# An antibody against an Arcobacteraceae carrier domain

The target was a carrier domain-containing protein from Arcobacteraceae, and the sequence used may represent just one domain of it. The site was a mostly helical surface, with exposed aromatic and aliphatic side chains bordered by polar and acidic ones.

Target sequence: MSEIIETINRILVEENAKPLKNENDLLIDSELDSFGYAILWIELNEEYKCFPVEYVNEIDYETYKLKDLIERIQNAS

Starting antibody Fv: VH: QVHLVQSGAEVKEPGSSVTVSCKASGGSFRKSAFSWVRQAPGQGLEWMGGIMPFYDLVTSAQRFQGRVTFTADESTTTVYMDLSSLRSDDTAVYYCARGVYGIDLGSPGGFIVPLDSWGQGTLVTVSS VL: EIVMTQSPATLSLSSGERATLSCRASRSVNTNLAWYQQKPGQAPRLLIYDASKLATGFSARFAGSGSGTEFTLTISSLQSEDSAIYYCQQLPGGDTSTFGQGTKVEIK

Modelled complex:
């Protein structure tokens, strides 16, 4: 749990974005730019192997929350 | 700084095929998206398609579908364009170009690839 | 397919004048629009991305603006080294990208 959040927030901060604290925070509240999102998905897929292009392409950024990201990672074996 | 070096000029017969290579040095090959853009003599730029090596994702413009293939070799940091069934109006300079890609939040399934590095170009001449 | 239309075809101005180049998309591309500068015998160079962000190595004399279907490149004080062809490109929002036909900028 906290290791996952720490990994996400490390990537966010490295991309000059805001860390997320609340599981109900929207990912877009981090203020990542378009290129920061690409880096986020590449790095998370390298770490956790559960963000293939088919998943990433279906994300609705108006509703996608930190908890959705965490649950995706937790549900991967 | 990314540097792109392309294979040399080619003279081809109609109906044959050509392969143009593009070796990338510098930057992260895995985080790059590569495009191929051609320019016929005295004409504008024409996007042909591209490849995103990390996702194994290949896209081509409809007018080249069935004739063009894009491949990447991460071990040599090289991308390739293969164009078949050549005809005289395929005579052009073929550029490889590269960018770090972004996610298009306004268009599901979209990627944004500003082309920040360009190869020197490869002239392919198809004799009549 | 998104058609990109540039105007004018040729812009011939004196050194120091303001140049204004237009690019129109057949459908909205939001801000997914880049501008490239190409000098004779050279590969294109990225000049503007995301409609308005200046690429490294270019003077602040260059400015991009617009969103949706209407975009503008402005050169505030035209210099001799700005003589080139300028292309706009809609970046892949789906699976394809297209370039405009170009605007040639000449110094009298």
């Amino acid at each position: 749990m906290s290791e996952i959040i720490e990994t996400i927030n490390r990537i966010l901060v490295e991309e000059n974005a805001k860390p997320l604290k609340n599981e109900n925070d929207l990912l877009i509240d981090s203020e990542l730019d378009s290129f920061g999102y690409a880096i986020l998905w590449i790095e998370l897929n390298e770490e956790y192997k559960c963000f293939p292009v088919e998943y990433v392409n279906e994300i609705d950024y108006e509703t996608y929350k930190l908890k959705d990201l965490i649950e995706r990672i937790q549900n991967a074996s | 700084q990314v540097h792109l070096v392309q294979s040399g000029a080619e003279v081809k017969e109609p109906g044959s095929s050509v392969t143009v290579s593009c070796k990338a040095s510098g930057g992260s090959f895995r985080k790059s998206a590569f495009s191929w853009v051609r320019q016929a003599p005295g004409q504008g730029l024409e996007w042909m398609g591209g490849i995103m090596p990390f996702y194994d994702l290949v896209t081509s413009a409809q007018r080249f579908q069935g004739r063009v293939t894009f491949t990447a070799d991460e071990s040599t940091t090289t991308v390739y364009m293969d164009l078949s069934s050549l005809r005289s109006d395929d005579t052009a300079v073929y550029y490889c170009a590269r960018g770090v890609y972004g996610i298009d939040l306004g268009s599901p399934g979209g990627f944004i690839v500003p082309l920040d590095s360009w190869g020197q170009g490869t002239l392919v001449t198809v004799s009549s | 397919e998104i058609v990109m239309t540039q105007s004018p075809a040729t812009l011939s101005l004196s050194s120091g004048e303001r140049a204004t180049l237009s690019c129109r998309a057949s459908r909205s591309v939001n801000t997914n629009l880049a501008w490239y500068q190409q000098k004779p015998g050279q590969a294109p160079r990225l000049l503007i991305y995301d409609a308005s962000k200046l690429a490294t190595g270019f003077s602040a004399r260059f400015a991009g603006s617009g969103s949706g279907t209407e975009f503008t490149l402005t050169i505030s004080s035209l210099q001799s080294e700005d003589s080139a062809i300028y292309y706009c490109q809609q970046l892949p929002g789906g699976d394809t990208s297209t370039f405009g036909q170009g605007t040639k900028v000449e110094i009298k």

All structures and outcomes here come from structure prediction rather than measurement, so real binding may differ. Antibody residues are labelled heavy or light and numbered sequentially along each chain, without a standard antibody scheme. Residues without a chain label belong to the target.

In the starting model, CDR-H3 supplied most of the interface, with heavy Ile103 and Leu105 settled against the target's aromatic residues. CDR-H2 met Ile42 and Val53, CDR-H1 formed salt bridges to Glu43 and Glu46, and light Tyr49 rested on Phe35. Each variant was built on the running best and compared with it.

## The aromatic surface and its surroundings

With heavy Val100→Arg, predicted binding improved over the starting design. This CDR-H3 valine had only grazed Phe35, whereas arginine packed against it. No salt bridge appeared, so the likely benefit was reach: a long side chain can lie along an aromatic ring that a short one scarcely meets. The mutation was carried forward.

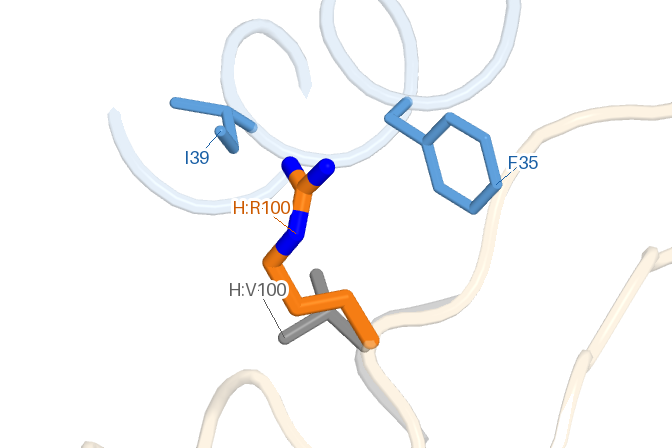
Heavy Val100→Arg near Phe35 and Ile39, with the old side chain in gray, the new one in orange and target residues in blue. In every panel, a dashed line is a polar contact in that particular model; the text goes by what most predictions agree on, which may be fewer bonds.

The heavy Tyr55→Phe + light Pro92→Gln variant was predicted to bind less strongly than the running best. In CDR-H2, phenylalanine kept the tyrosine's contact with Val53 and added Ile42. Light position 92, in CDR-L3, made no stable target contact with either residue. The contacts did not explain the loss, and either mutation could have caused it. Neither was kept.

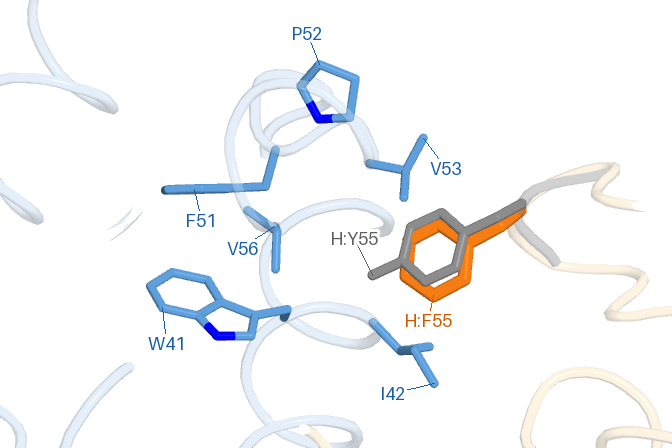
Heavy Tyr55→Phe with target Trp41, Ile42, Phe51, Pro52, Val53 and Val56.

For heavy Leu105→His + heavy Ile112→Val, computed affinity was far lower. Both positions lay in CDR-H3, where the leucine had nestled against Tyr37 and Tyr61 and the isoleucine had brushed Ser34 and Phe35. The variant could not be placed reliably on the target. A polar imidazole may have suited the two tyrosines poorly, but trimming the isoleucine could also have disturbed the loop. The pair was dropped.

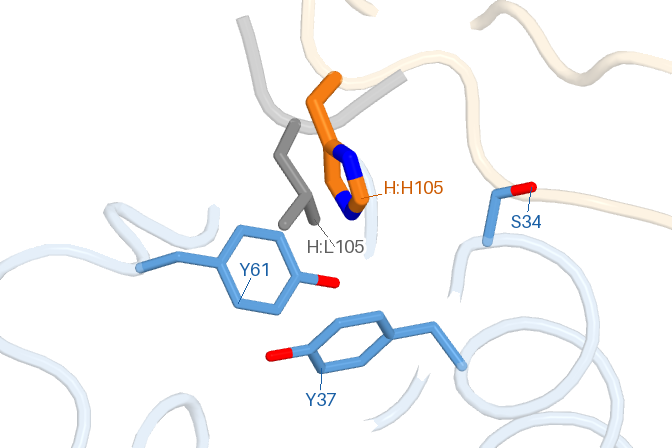
Heavy Leu105→His with target Ser34, Tyr37 and Tyr61.

Heavy Arg100→Ser worsened predicted binding. Serine made only glancing contact with Phe35, much as the original valine had. Both short residues had now fared worse than arginine, which supported the idea that this position needed length to cover the ring, although a role for charge was not excluded. Arginine stayed.

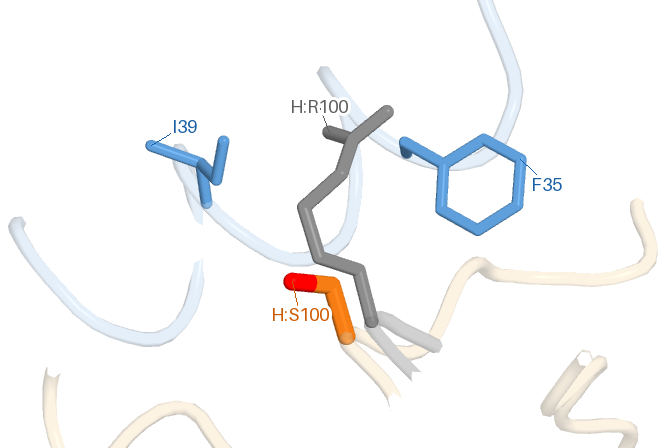
Heavy Arg100→Ser beside target Phe35 and Ile39.

The prediction for heavy Ile103→Arg was a large loss. The isoleucine had sat among Tyr37, Ala38, Trp41 and Tyr61, with its main chain hydrogen-bonded to that of Ser34. With arginine, no dependable complex emerged. This hydrophobic niche probably could not accommodate a longer side chain ending in a charge that is costly to remove from water. Isoleucine was retained.

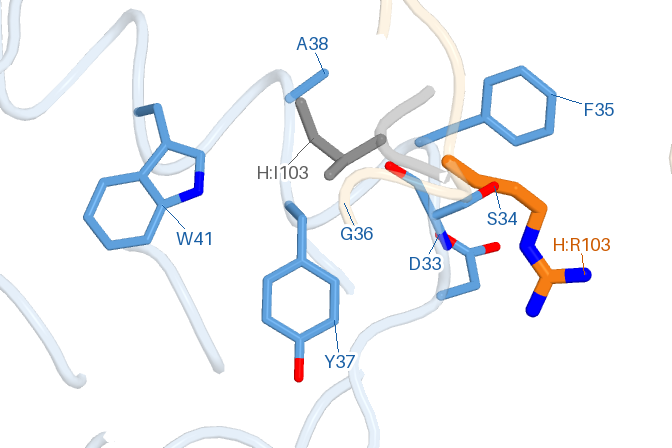
Heavy Ile103→Arg laid onto the earlier design's pose, with target Asp33, Ser34, Phe35, Gly36, Tyr37, Ala38 and Trp41.

## The far side of CDR-H3 and the outer loops

With heavy Phe111→Leu, modelled binding improved. Phenylalanine had contacted Val53, while leucine met both Val53 and Val56 and hydrogen-bonded through its backbone to Asn57. The smaller, branched side chain seemingly fitted the valines better and let the loop resettle. Heavy Gly109 switched its main-chain hydrogen bond from Asn57 to Ile59, and heavy Pro108 reached Glu58. Further away, heavy Lys31 gained a salt bridge to Glu46 and heavy Tyr101 lost contact with Ala38. This variant became the running best.

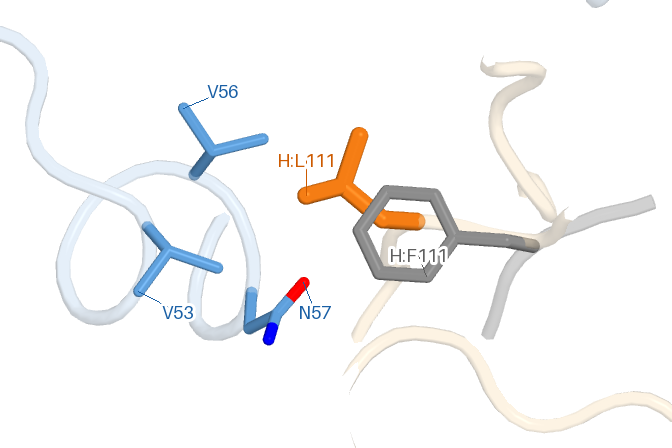
Heavy Phe111→Leu with target Val53, Val56 and Asn57.

The light Pro92→Asp variant was expected to bind far less strongly than the running best. The proline had no persistent contact with the target, yet its replacement left the complex without a trustworthy arrangement. No direct interaction accounted for this. Proline may have held CDR-L3 in a shape that supported the heavy chain, which would also fit the earlier variant containing glutamine here. The proline remained.

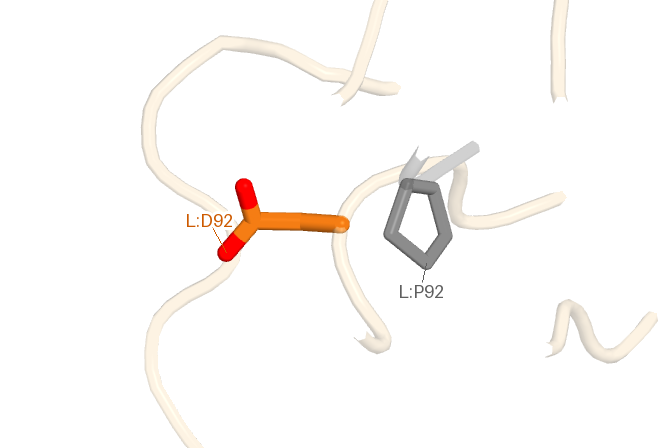
Light Pro92→Asp laid onto the earlier design's pose, with no target residue close enough to be drawn.

For heavy Arg30→Ser + heavy Pro114→Ile, computed affinity was higher. Serine in CDR-H1 gave up the arginine's salt bridge to Glu46 and made no lasting contact in its place. Near the base of CDR-H3, isoleucine lay against Phe35, as proline had. The salt bridge from heavy Lys31 to Glu43 also disappeared, along with the recently acquired contacts of heavy Pro108 and Gly109.

A gain despite these losses suggested that those peripheral interactions mattered little. Isoleucine may have covered Phe35 better or relaxed the loop's backbone, but neither mutation was tested alone. Both were carried forward.

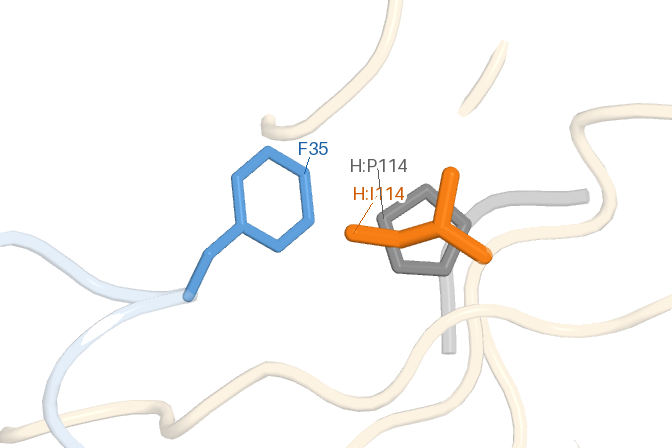
Heavy Pro114→Ile beside target Phe35.

## CDR-H3 along the helix from Ser34 to Ile42

Heavy Gly102→Val weakened predicted binding. Glycine had skimmed Ser34, Phe35 and Ala38. Valine pressed more fully against Ser34 and Phe35, but neighbouring heavy Ile103 lost a backbone hydrogen bond to Ser34. The loop probably ran too close to the helix to take a side chain comfortably, or needed a conformation that glycine adopts most easily. Glycine was kept.

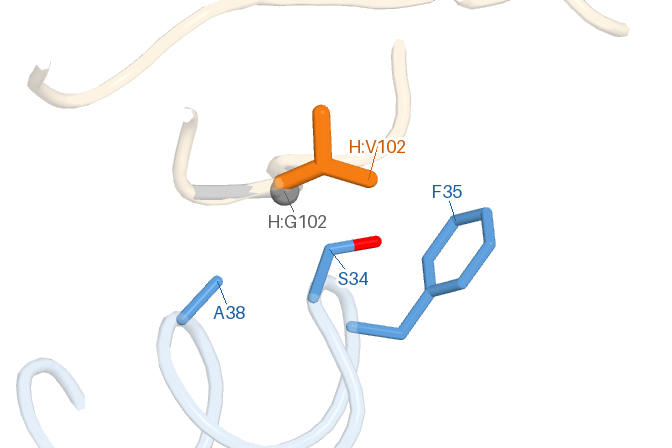
Heavy Gly102→Val with target Ser34, Phe35 and Ala38.

The modelled result for heavy Tyr101→Asp was a large loss. Tyrosine had lain against Ile42, and the aspartate variant had no well-defined binding position. Replacing a broad ring with a short carboxylate presumably removed nonpolar cover and put a charge next to a hydrophobic surface. The mutation was discarded.

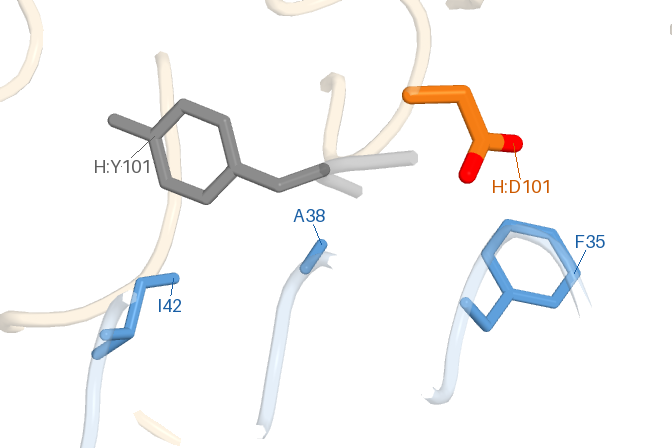
Heavy Tyr101→Asp laid onto the earlier design's pose, with target Phe35, Ala38 and Ile42.

With heavy Tyr101→Asn, predicted binding also deteriorated sharply. Asparagine still touched Ile42, and heavy Tyr55 picked up Pro52, so the contacts alone gave little warning. Because asparagine is neutral, charge could not be the whole explanation at this position. Both results pointed to a need for the ring's size and nonpolar surface, and tyrosine stayed.

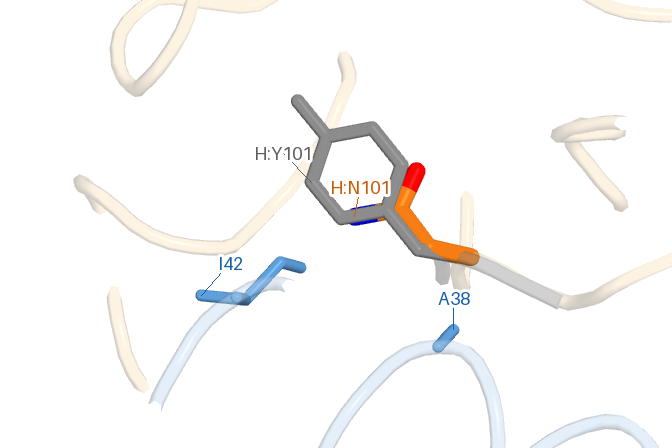
Heavy Tyr101→Asn beside target Ala38 and Ile42.

The heavy Gly102→Pro variant was predicted to bind much less strongly than the running best. Where glycine had passed lightly over Ser34, Phe35 and Ala38, proline gave no reliably placed complex. Proline adds bulk, removes the backbone NH and restricts the main chain, so the result agreed with the inference from valine that this position needed to be small or flexible. It was not adopted.

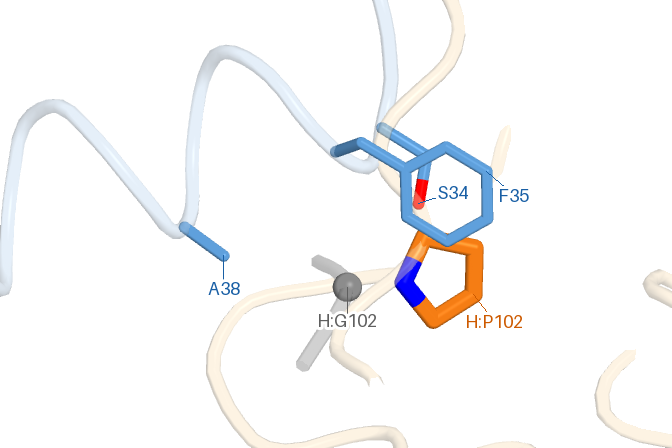
Heavy Gly102→Pro laid onto the earlier design's pose, with target Ser34, Phe35 and Ala38.

## CDR-H2 and the middle of CDR-H3

For heavy Phe54→Trp + heavy Gly109→Arg, computed affinity was far lower. In CDR-H2, phenylalanine had contacted Ile42 and Asn45, whereas tryptophan met Trp41 and Ile42. Arginine in CDR-H3, like the glycine before it, hardly reached Asn57. Elsewhere, heavy Lys31 traded Glu46 for Glu43, heavy Ile103 lost a backbone hydrogen bond to Ser34, and heavy Leu111 left Val53. These scattered changes suggested that the antibody had shifted, whether from the larger ring or the loss of a flexible glycine. Neither mutation was kept.

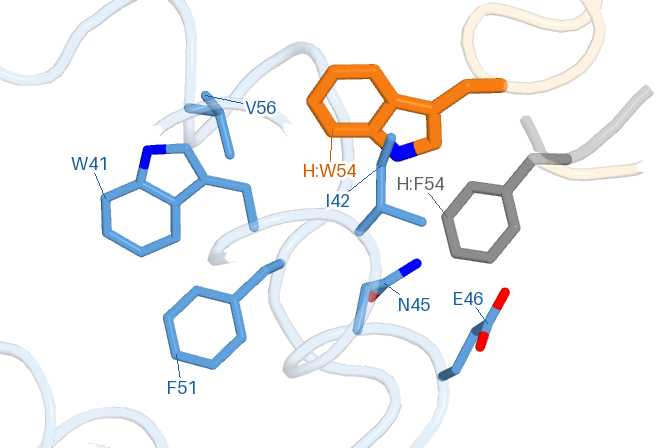
Heavy Phe54→Trp with target Trp41, Ile42, Asn45, Glu46, Phe51 and Val56.

Heavy Asp56→Gly left predicted binding about the same. Neither residue engaged the target consistently from this CDR-H2 position, so the carboxylate appeared to contribute little. The running best kept its aspartate.

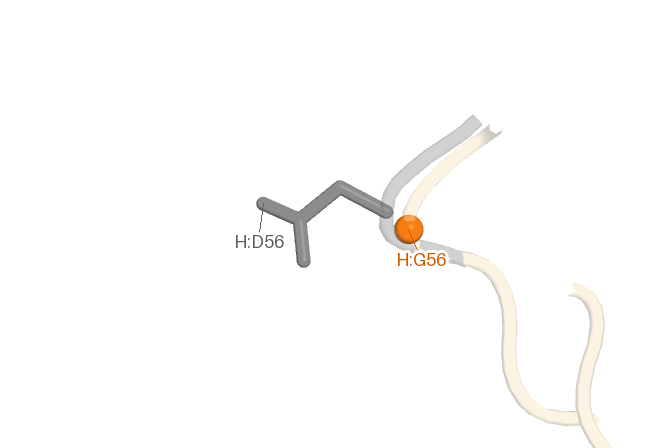
Heavy Asp56→Gly, with no target residue near enough to be drawn.

The prediction for heavy Gly102→Met + heavy Ile103→Gln was a loss. Methionine leaned on Ser34 and Phe35, which glycine had only skimmed. Glutamine preserved the backbone hydrogen bonds to Ser34 and the contacts with Tyr37 and Trp41, but lost Ala38 and Tyr61. It also hydrogen-bonded to Asn57, as did the main chain of heavy Gly109. The added polar bonds apparently did not make up for poorer hydrophobic filling, crowding at heavy position 102, or both. The pair was set aside.

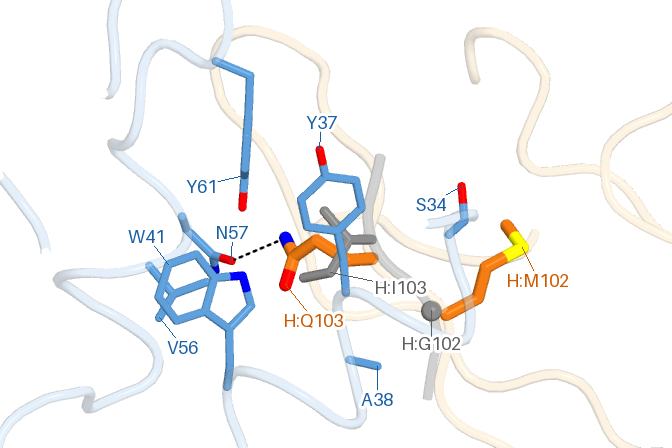
Heavy Gly102→Met + heavy Ile103→Gln with target Ser34, Tyr37, Ala38, Trp41, Val56, Asn57 and Tyr61.

## What this target wants from a binder

The best design overall carried heavy Arg30→Ser + Val100→Arg + Phe111→Leu + Pro114→Ile, with the light chain unchanged. Its interface was modelled with confidence, and it was predicted to bind far better than the starting antibody.

Final antibody Fv: VH: QVHLVQSGAEVKEPGSSVTVSCKASGGSFSKSAFSWVRQAPGQGLEWMGGIMPFYDLVTSAQRFQGRVTFTADESTTTVYMDLSSLRSDDTAVYYCARGRYGIDLGSPGGLIVILDSWGQGTLVTVSS VL: EIVMTQSPATLSLSSGERATLSCRASRSVNTNLAWYQQKPGQAPRLLIYDASKLATGFSARFAGSGSGTEFTLTISSLQSEDSAIYYCQQLPGGDTSTFGQGTKVEIK

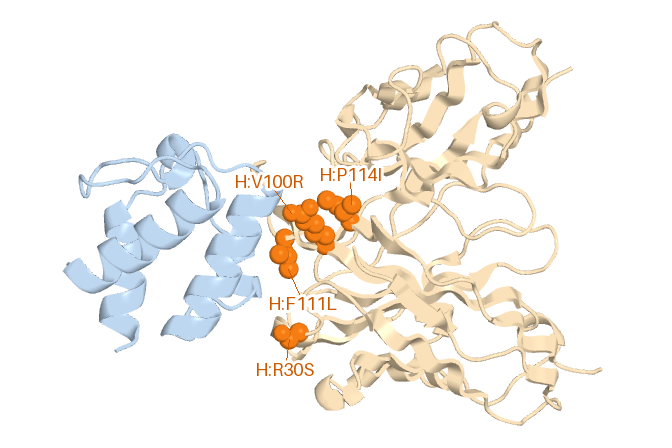
The whole final complex, with the target in pale blue, the antibody in pale orange and side chains that differ from the start as orange spheres.

The predictions favored a closely fitted, largely hydrophobic interface carried by CDR-H3. At its centre, heavy Ile103 filled the niche formed by Tyr37, Ala38, Trp41 and Tyr61 and bonded through its backbone to Ser34, with heavy Leu105 alongside. The preferred approach to that niche was an aromatic heavy Tyr101 on Ile42, followed by glycine at heavy position 102.

On Phe35, the models favored the long side chain of heavy Arg100, accompanied by heavy Ile114 and light Tyr49. Against Val53 and Val56, they preferred leucine to phenylalanine at heavy position 111. Heavy Phe54 and Tyr55 covered the adjoining surface, though neither was varied alone, and heavy Lys31 paired with Glu46. The salt bridge from heavy Arg30 and the side chain of heavy Asp56 appeared dispensable.

The predictions argued against short polar residues at heavy position 101, added bulk or rigidity at heavy position 102, and charged or polar replacements in the hydrophobic niche. They also favored leaving light Pro92 in place, even though it made no steady contact with the target.